# Mutating a minibinder against a bacterial protein-tyrosine-phosphatase

Target phosphatase: MNYRVLLVCMGNICRSPTAEGVLRYFITINNLGDKVEVDSAGTHGYHVGEAPDSRTQRAASVRGYNLSQLRARKVARQDLDYFDLILAMDKSNLDNLQRMATPEQQKRLGLFMDYAKNFDDDEVPDPYYGLGHGFDLVLDMVEDASRGLIEEIKQKLGRS

Starting 64-residue binder: DEERERDLADGIKELSKKYPLEEILEAVKEFMEMIEKYGPDEDDEFDRAFYAVMKRYFPGVRFS

A model of the two together, with the target as the first chain:
Amino acid sequence: MNYRVLLVCMGNICRSPTAEGVLRYFITINNLGDKVEVDSAGTHGYHVGEAPDSRTQRAASVRGYNLSQLRARKVARQDLDYFDLILAMDKSNLDNLQRMATPEQQKRLGLFMDYAKNFDDDEVPDPYYGLGHGFDLVLDMVEDASRGLIEEIKQKLGRS
Amino acid sequence: DEERERDLADGIKELSKKYPLEEILEAVKEFMEMIEKYGPDEDDEFDRAFYAVMKRYFPGVRFS
Repeated sequence: MNYRVLLVCMGNICRSPTAEGVLRYFITINNLGDKVEVDSAGTHGYHVGEAPDSRTQRAASVRGYNLSQLRARKVARQDLDYFDLILAMDKSNLDNLQRMATPEQQKRLGLFMDYAKNFDDDEVPDPYYGLGHGFDLVLDMVEDASRGLIEEIKQKLGRS
Repeated sequence: DEERERDLADGIKELSKKYPLEEILEAVKEFMEMIEKYGPDEDDEFDRAFYAVMKRYFPGVRFS
């Protein structure tokens, strides 16, 4: 049985592909690759088919995450049934997901940063307009939330 | 339709954070004329077309 996680931002070129790459790394090192599936998508199709932002890829690569094979896609209605957990990077992303979801599907939606342990922030900021090091801040937040999420998934799957 | 109208409104809202409404509306007019004549069949193509037009008016724009 697979547990399926979708990570969502607006364009699927900065925040959500970073979160996908990082969470996939944690899935791998926890030997969960045959039990947990991760993907990412955007609330809007501005960048469909594009690789992640080059600055995002560079910052991730410095930490050992290879995002180069990821391609942006728009959230599809079938995602709302396929994924067990759908996590938005910010409240605007969450609002967009909620608008397309039935009340039953909305139970699977949440904020990614709810799983963070060392940040009180409830949103991952858009790095494009950050102060000089916004891409590293995104990575710090994503790593922290991914650690918290993987522990939650392990408990759900009955691992100790 | 309603999904396209919402996507358009979201794009305009994002642009308005940086650019004056007058310039945005001029760019949106061009986009709407293009869609009316040659419109894409899929909604993700609608967003890509919007971004392509806005990029011509606002080269620094990014919807990330």

The target site consists mostly of loops, around Cys9 to Arg15, Thr43 to Asp53 and Asp126 to Tyr129, with Lys74 and Arg99 adding positive charge. The binder meets it with helix 1, helix 3 and a C-terminal loop.

All structures and outcomes here are computed predictions, not laboratory measurements. Each step mutates the parent sequence, the best design so far, and only improvements carry forward.

## Step 1: p.Asp7Gly, p.Arg48Tyr

Problem: Binder Asp7 (helix 1) touches target His44 and salt-bridges Lys74. Binder Arg48 (helix 3) touches target Tyr46 and hydrogen-bonds Val48's backbone. True or false: with these mutations, the binder is no longer predicted to bind as well.

Solution: True, predicted binding is weaker. The variant cannot be placed reliably; glycine may loosen helix 1.

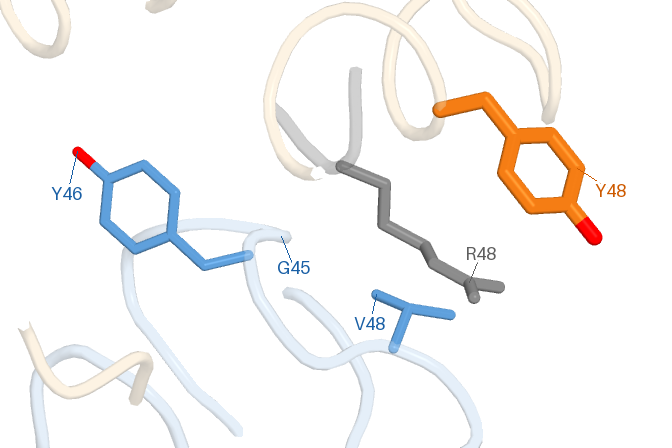
Overlay of p.Arg48Tyr on the parent pose, with the old side chain gray, the new orange, and target Gly45, Tyr46 and Val48 blue. In every panel, a dashed line is a polar contact in that particular model; some don't hold up in repeat predictions, and the text doesn't count them.

## Step 2: p.Asp7Tyr, p.Asp43Gln

Problem: Binder Asp7 pairs with target Lys74, which binder Asp43 (helix 3) only grazes. Describe the change in predicted affinity.

Solution: Predicted affinity falls. No dependable arrangement emerges; tyrosine may be too bulky, or losing two acids near target Lys74 may matter.

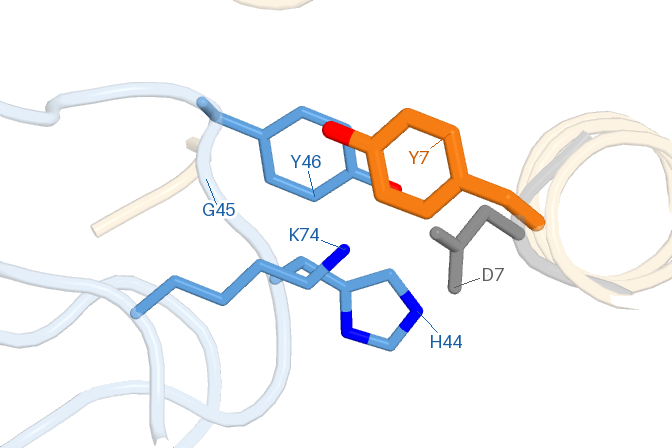
Overlay of p.Asp7Tyr on the parent pose, near target His44, Tyr46 and Lys74.

## Step 3: p.Val61Gly, p.Ser64Ala

Problem: In the binder's terminal loop, Val61 has no lasting contact. Binder Ser64 rests against target Ile13 and Cys14 and hydrogen-bonds Asp126 and Gly11's backbone. Do these mutations sacrifice predicted binding strength?

Solution: Yes, predicted strength is sacrificed. Placement is uncertain, but alanine lacks the hydroxyl that probably engages target Asp126.

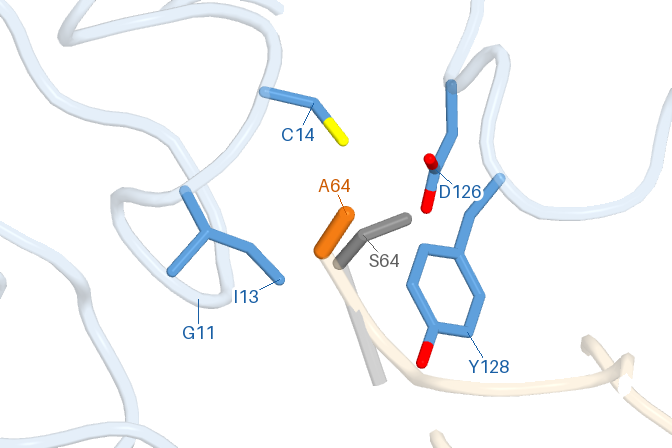
Binder p.Ser64Ala beside target Ile13, Cys14 and Asp126.

## Step 4: p.Asp7His, p.Ser64Met

Problem: Binder Asp7 and Ser64 make polar contacts with target Lys74 and Asp126, respectively. Is the variant a worse predicted binder?

Solution: Yes, it is expected to bind worse. Its contacts are unresolved, though methionine could crowd serine's position.

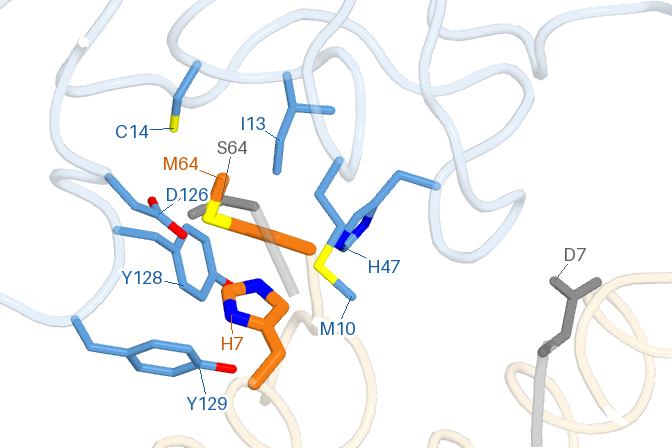
Binder p.Ser64Met and p.Asp7His, with target Met10, Cys14 and Asp126.

## Step 5: p.Asp44Glu, p.Met54Glu, p.Ser64Ala

Problem: On binder helix 3, Met54 has no persistent contact and Asp44 skims target Gly45 and Val48. Binder Ser64 bonds to target Asp126. Would you predict a stronger or weaker binder?

Solution: Weaker, as modelled, and without a settled orientation. The missing hydroxyl is again a suspect, though not an isolated one.

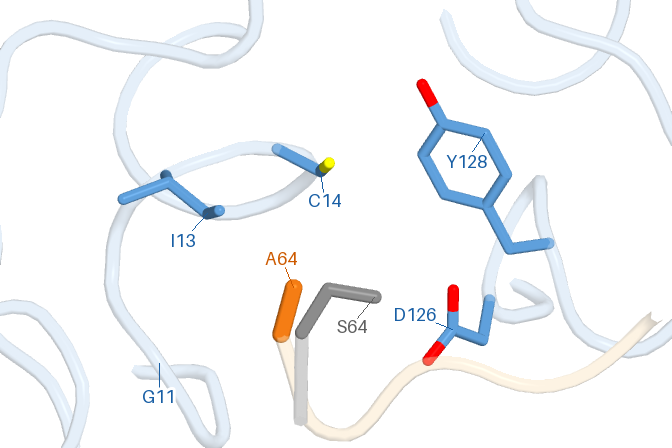
Binder p.Ser64Ala near target Gly11, Cys14 and Asp126.

## Step 6: p.Lys18Met, p.Phe63Leu

Problem: Binder Lys18 (helix 1) leans on target Tyr129. Binder Phe63 meets target Tyr46, and its backbone hydrogen-bonds target His47. True or false: these mutations boost predicted affinity.

Solution: False; predicted affinity goes down. The interface is undefined, but leucine may fit target Tyr46 less well than an aromatic ring.

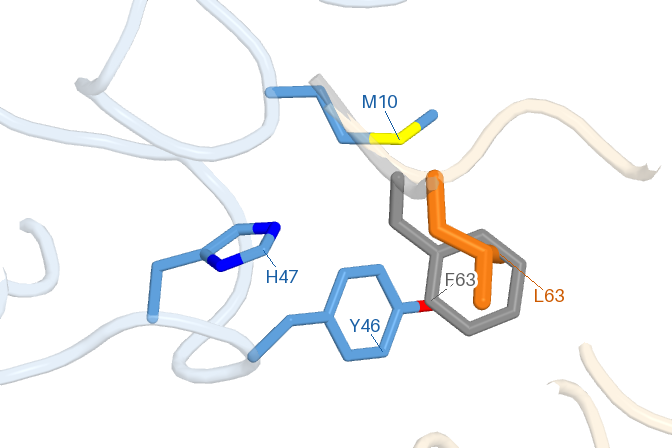
Binder p.Phe63Leu beside target Met10, Tyr46 and His47.

## Step 7: p.Gly11Phe, p.Ser64Phe

Problem: Binder Gly11 (helix 1) brushes target Tyr46, and binder Ser64 sits against target Cys14. True or false: predicted binding no longer matches the parent sequence's.

Solution: True, it is predicted to bind less well. No trustworthy complex emerges; either ring may need more room than is available.

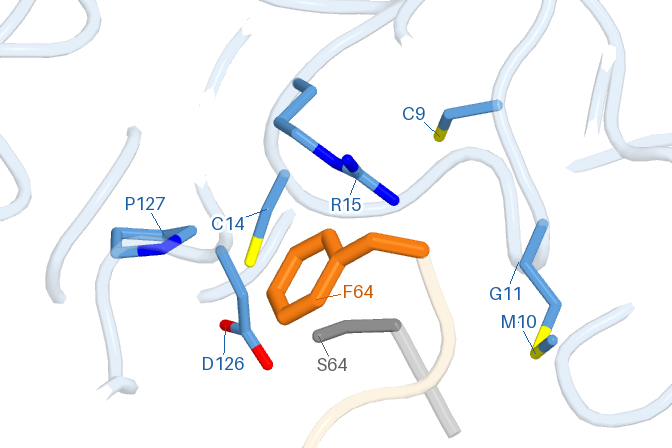
Binder p.Ser64Phe among target Cys9, Cys14, Arg15 and Asp126.

## Step 8: p.Arg4Lys, p.Met34Asn

Problem: Neither binder Arg4 (helix 1) nor Met34 (helix 2) consistently touches the target. Describe the change in predicted affinity.

Solution: Predicted affinity rises, and both mutations join the parent sequence. Neither new residue makes steady contact, but binder Glu14 now hydrogen-bonds target Tyr129, which binder Lys17 also touches. Binder Arg48 loses its bond to target Val48. The benefit seems indirect, perhaps from a shift in how the helices sit.

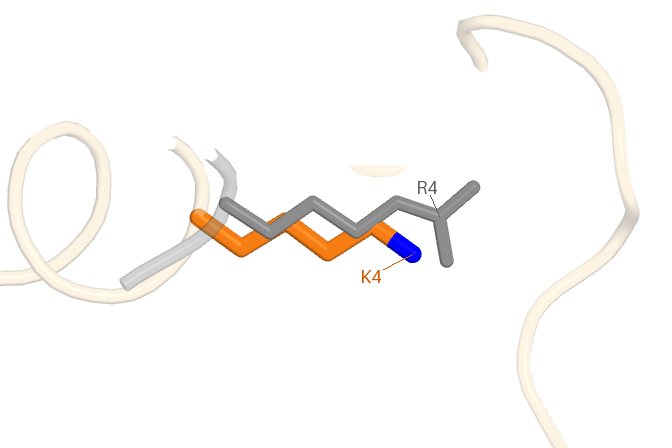
Binder p.Arg4Lys, with no target residue close enough to draw.

## Step 9: p.Asn34Leu, p.Ser64Ile

Problem: Binder Asn34 lacks stable contacts. Binder Ser64 touches target Ile13 and Cys14, hydrogen-bonding Asp126 and now, through its own backbone, Arg15. Do these mutations sacrifice predicted strength?

Solution: Yes, predicted strength drops sharply, leaving no reliable placement. Branched isoleucine may fit poorly, and replacing Asn34 may undo the previous gain.

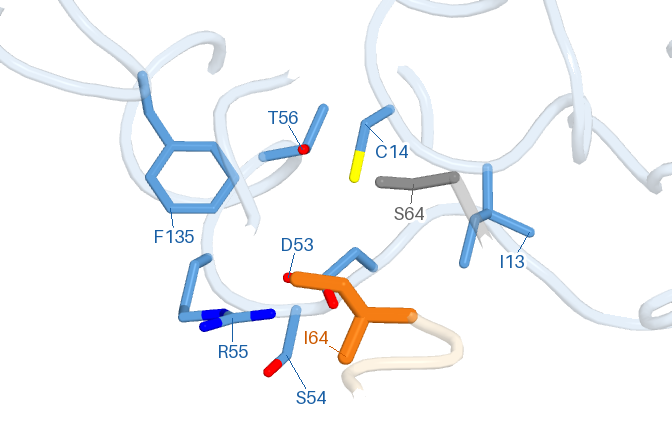
Overlay of p.Ser64Ile on the parent pose, near target Ile13, Cys14 and Arg55.

## Step 10: p.Arg6Glu, p.Asp7Val, p.Ser64Ala

Problem: Binder Arg6 (helix 1) lies against like-charged target Arg99, while binder Asp7 and Ser64 engage target Lys74 and Asp126. Is the variant a worse predicted binder?

Solution: Yes, modelled binding is worse. Binder Glu6 salt-bridges target Arg99, and binder Val7 trades target Lys74 for Tyr46. Binder Ala64 keeps its packing and bonds to target Gly11, but loses Arg15 and Asp126. Binder Glu14 and Lys17 also release target Tyr129. These losses plausibly outweigh the new charge pair.

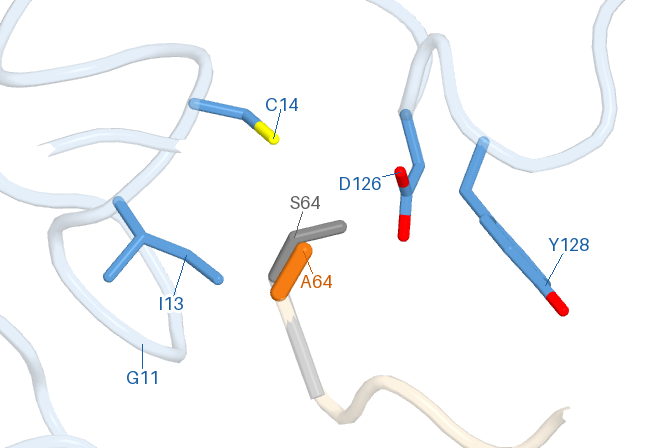
Binder p.Ser64Ala with target Gly11, Ile13 and Asp126.

## Step 11: p.Lys17Gly, p.Asp47Phe

Problem: Binder Lys17 (helix 1) touches target Tyr129. Binder Asp47 (helix 3) nestles against target Gly45 and Tyr46, hydrogen-bonding Gly45's backbone and salt-bridging Lys74. Would you predict a stronger or weaker binder?

Solution: Much weaker, by prediction. Contacts cannot be assigned, but phenylalanine may crowd the target loop while glycine destabilizes helix 1.

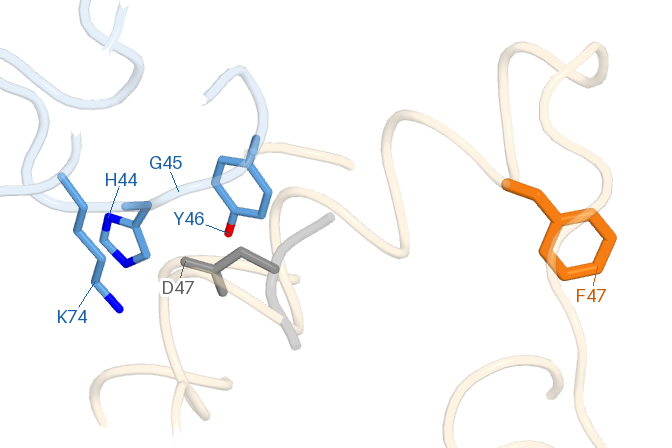
Overlay of p.Asp47Phe on the parent pose, near target Gly45, Tyr46 and Lys74.

## Step 12: p.Arg48Pro, p.Tyr51Ser, p.Arg62Glu

Problem: Binder Arg48 grazes the target's Tyr46 loop, and binder Tyr51 (helix 3) presses against target Tyr46 and His47. Binder Arg62 lies along target Ile13 and Tyr128. True or false: these mutations boost predicted affinity.

Solution: False; predicted affinity plunges. No credible arrangement remains; proline may disrupt helix 3, and serine probably cannot replace tyrosine's packing.

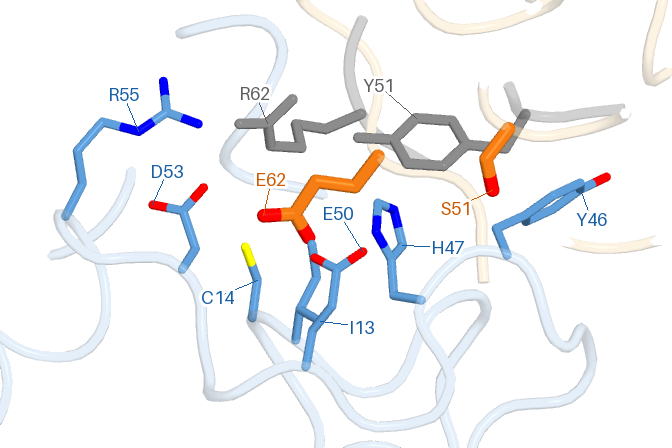
Overlay of p.Arg62Glu and p.Tyr51Ser on the parent pose, near target Tyr46, His47 and Asp53.

## Step 13: p.Tyr51Trp, p.Gly60Trp, p.Phe63Val

Problem: Binder Tyr51 and Phe63 both contact target Tyr46 and His47; the phenylalanine also reaches target Met10 and Gly11. Binder loop residue Gly60 skims target Tyr128. True or false: the variant is no longer expected to bind as well.

Solution: True, predicted binding is far weaker. Its geometry is uncertain; the tryptophans may be oversized and valine too short.

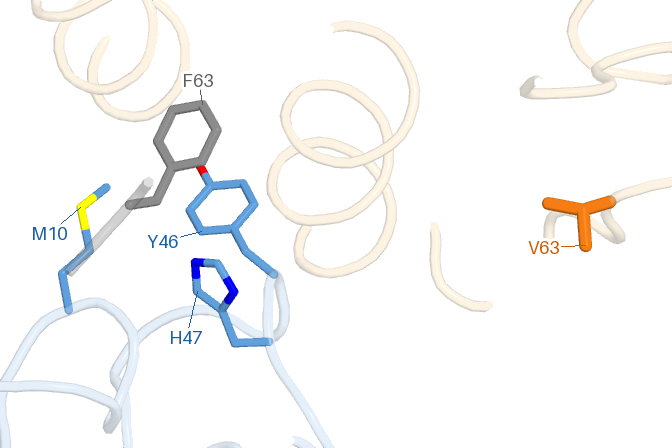
Overlay of p.Phe63Val on the parent pose, near target Met10, Tyr46 and His47.

## Step 14: p.Asp47Pro, p.Arg62Lys

Problem: Binder Asp47 bonds to target Gly45 and Lys74, and binder Arg62 touches target Ile13 and Tyr128. Describe the change in predicted affinity.

Solution: Predicted affinity holds about steady, so the parent sequence stays. Binder Pro47 keeps the packing without the polar bonds, and binder Lys62 adds a salt bridge to target Asp53. Binder Asp7 releases target Lys74, but its backbone and binder Gly11's now bond to target Tyr46. Gains and losses may cancel.

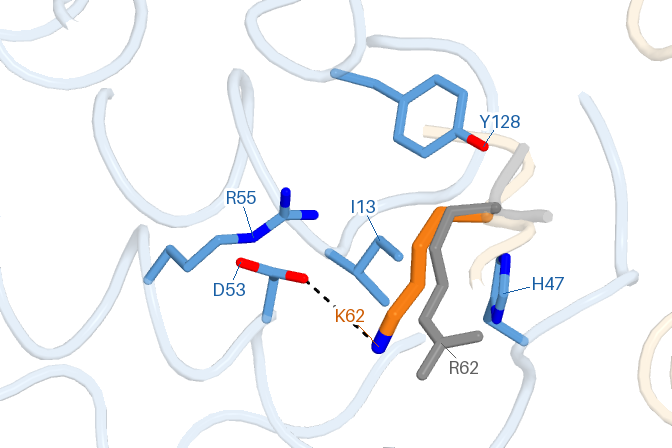
Binder p.Arg62Lys near target Ile13, Asp53 and Tyr128.

## Step 15: p.Lys17Thr, p.Arg62Glu, p.Phe63Leu

Problem: Binder Lys17, Arg62 and Phe63 rest against target Tyr129, Tyr128 and Tyr46, respectively. Do these mutations sacrifice predicted strength?

Solution: Yes, predicted strength declines. Binder Thr17 scarcely reaches target Tyr129, and binder Leu63 loses target Met10 and Gly11. Binder Glu62 salt-bridges target Arg55 but approaches negatively charged Asp53. Reduced packing and repulsion could both contribute.

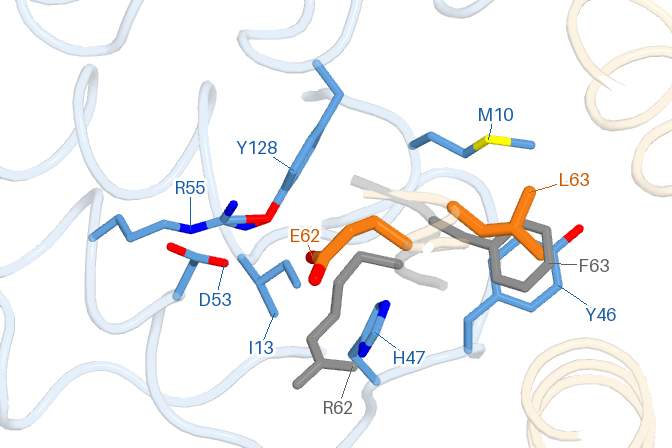
Binder p.Arg62Glu and p.Phe63Leu with target Tyr46, Asp53, Arg55 and Tyr128.

## Step 16: p.Gly39Ser, p.Glu42Asp

Problem: Binder Gly39 and Glu42, in the loop before helix 3, have no regular target contact. Is the variant a worse predicted binder?

Solution: No, it is predicted to bind better, and both mutations carry forward. They remain off the interface, while the backbones of binder Asp7 and Gly11 gain hydrogen bonds to target Tyr46. The altered loop may help position the helices.

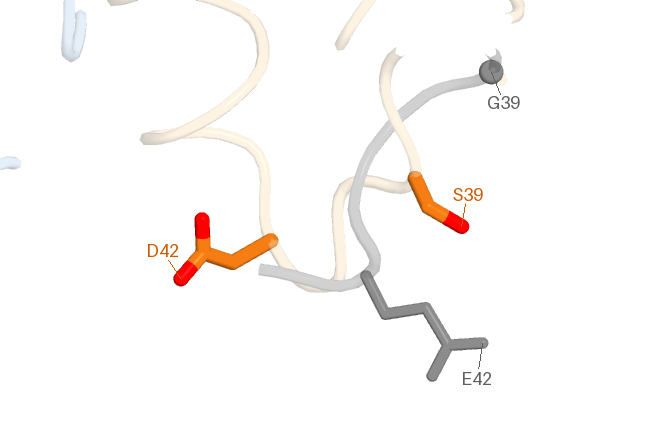
Binder p.Gly39Ser and p.Glu42Asp, with the old binder overlaid on the new pose and no target residue nearby.

## Step 17: p.Asp47Leu, p.Arg48Met

Problem: Binder Asp47 bonds to target Gly45 and Lys74, and binder Arg48 now rests on target Val48. Would you predict a stronger or weaker binder?

Solution: Far weaker, as computed. Binder Leu47 touches target His44, Gly45 and Tyr46 but makes neither polar bond, and binder Met48 makes only glancing contact. Binder Glu14 loses one bond to target Tyr129. Added hydrophobic packing apparently fails to compensate.

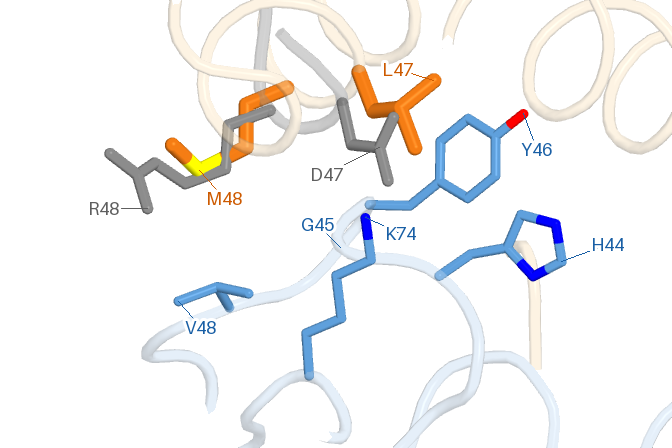
Binder p.Asp47Leu and p.Arg48Met beside target Gly45, Tyr46, Val48 and Lys74.

## Step 18: p.Glu3Asp, p.Asp7Val, p.Val28Ala

Problem: Binder Glu3 (helix 1) and Asp7 salt-bridge target Lys74, with the aspartate also contacting target His44 and Tyr46. Binder Val28 (helix 2) has no sustained contact. True or false: these mutations boost predicted affinity.

Solution: True, predicted affinity goes up, and all three are kept. Binder Asp3 retains the salt bridge. Binder Val7 gives up target His44 and Lys74 but packs against Tyr46, keeping its backbone bond. Binder Phe63 loses its bond to target Gly11. Valine's nonpolar contact may help, although its effect is not isolated.

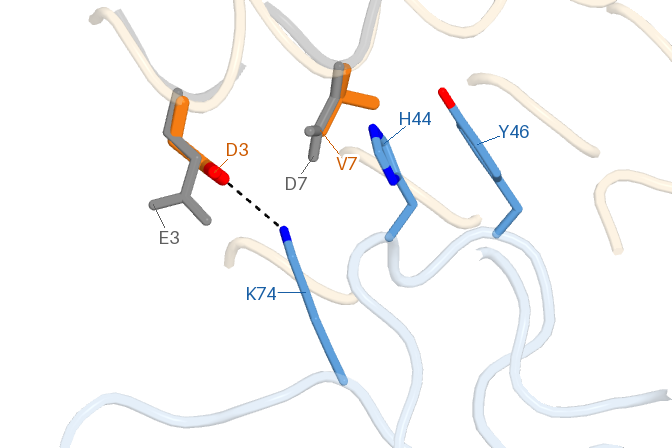
Binder p.Asp7Val and p.Glu3Asp near target His44, Tyr46 and Lys74.

## The resulting design

Overall best sequence: DEDKERVLADGIKELSKKYPLEEILEAAKEFMENIEKYSPDDDDEFDRAFYAVMKRYFPGVRFS

It carries p.Glu3Asp, p.Arg4Lys, p.Asp7Val, p.Val28Ala, p.Met34Asn, p.Gly39Ser and p.Glu42Asp. Its interface is confidently modelled, and its predicted binding far exceeds the starting design's.

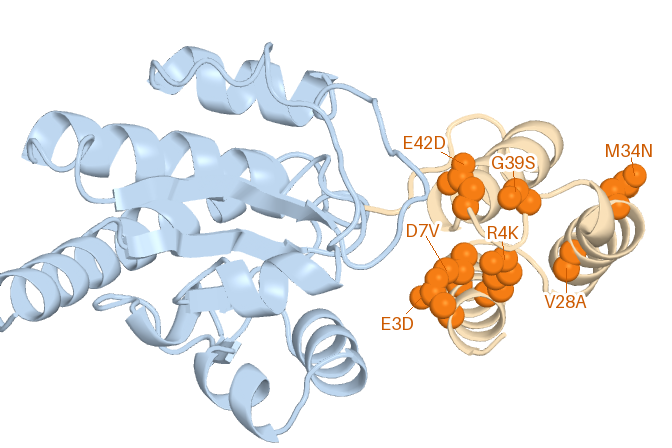
The final complex, with the target pale blue, the binder pale orange and mutated side chains as orange spheres.

## What this target wants

The predictions favor surrounding target Tyr46 with nonpolar and aromatic side chains: binder Val7, Phe50, Tyr51 and Phe63. They favor acids at binder positions 3 and 47 facing target Lys74, and binder Glu14 and Lys17 against target Tyr129. In the binder's terminal loop, they prefer a positive residue at 62, near target Asp53, and a small hydrogen-bonding serine at 64 for target Asp126. Mutations away from the interface can also help.

The predictions discourage replacing binder Ser64, shrinking Phe63 or Lys17, and putting leucine or phenylalanine at 47, although proline there is tolerated alongside Lys62. Because every step combines mutations, these preferences remain inferences.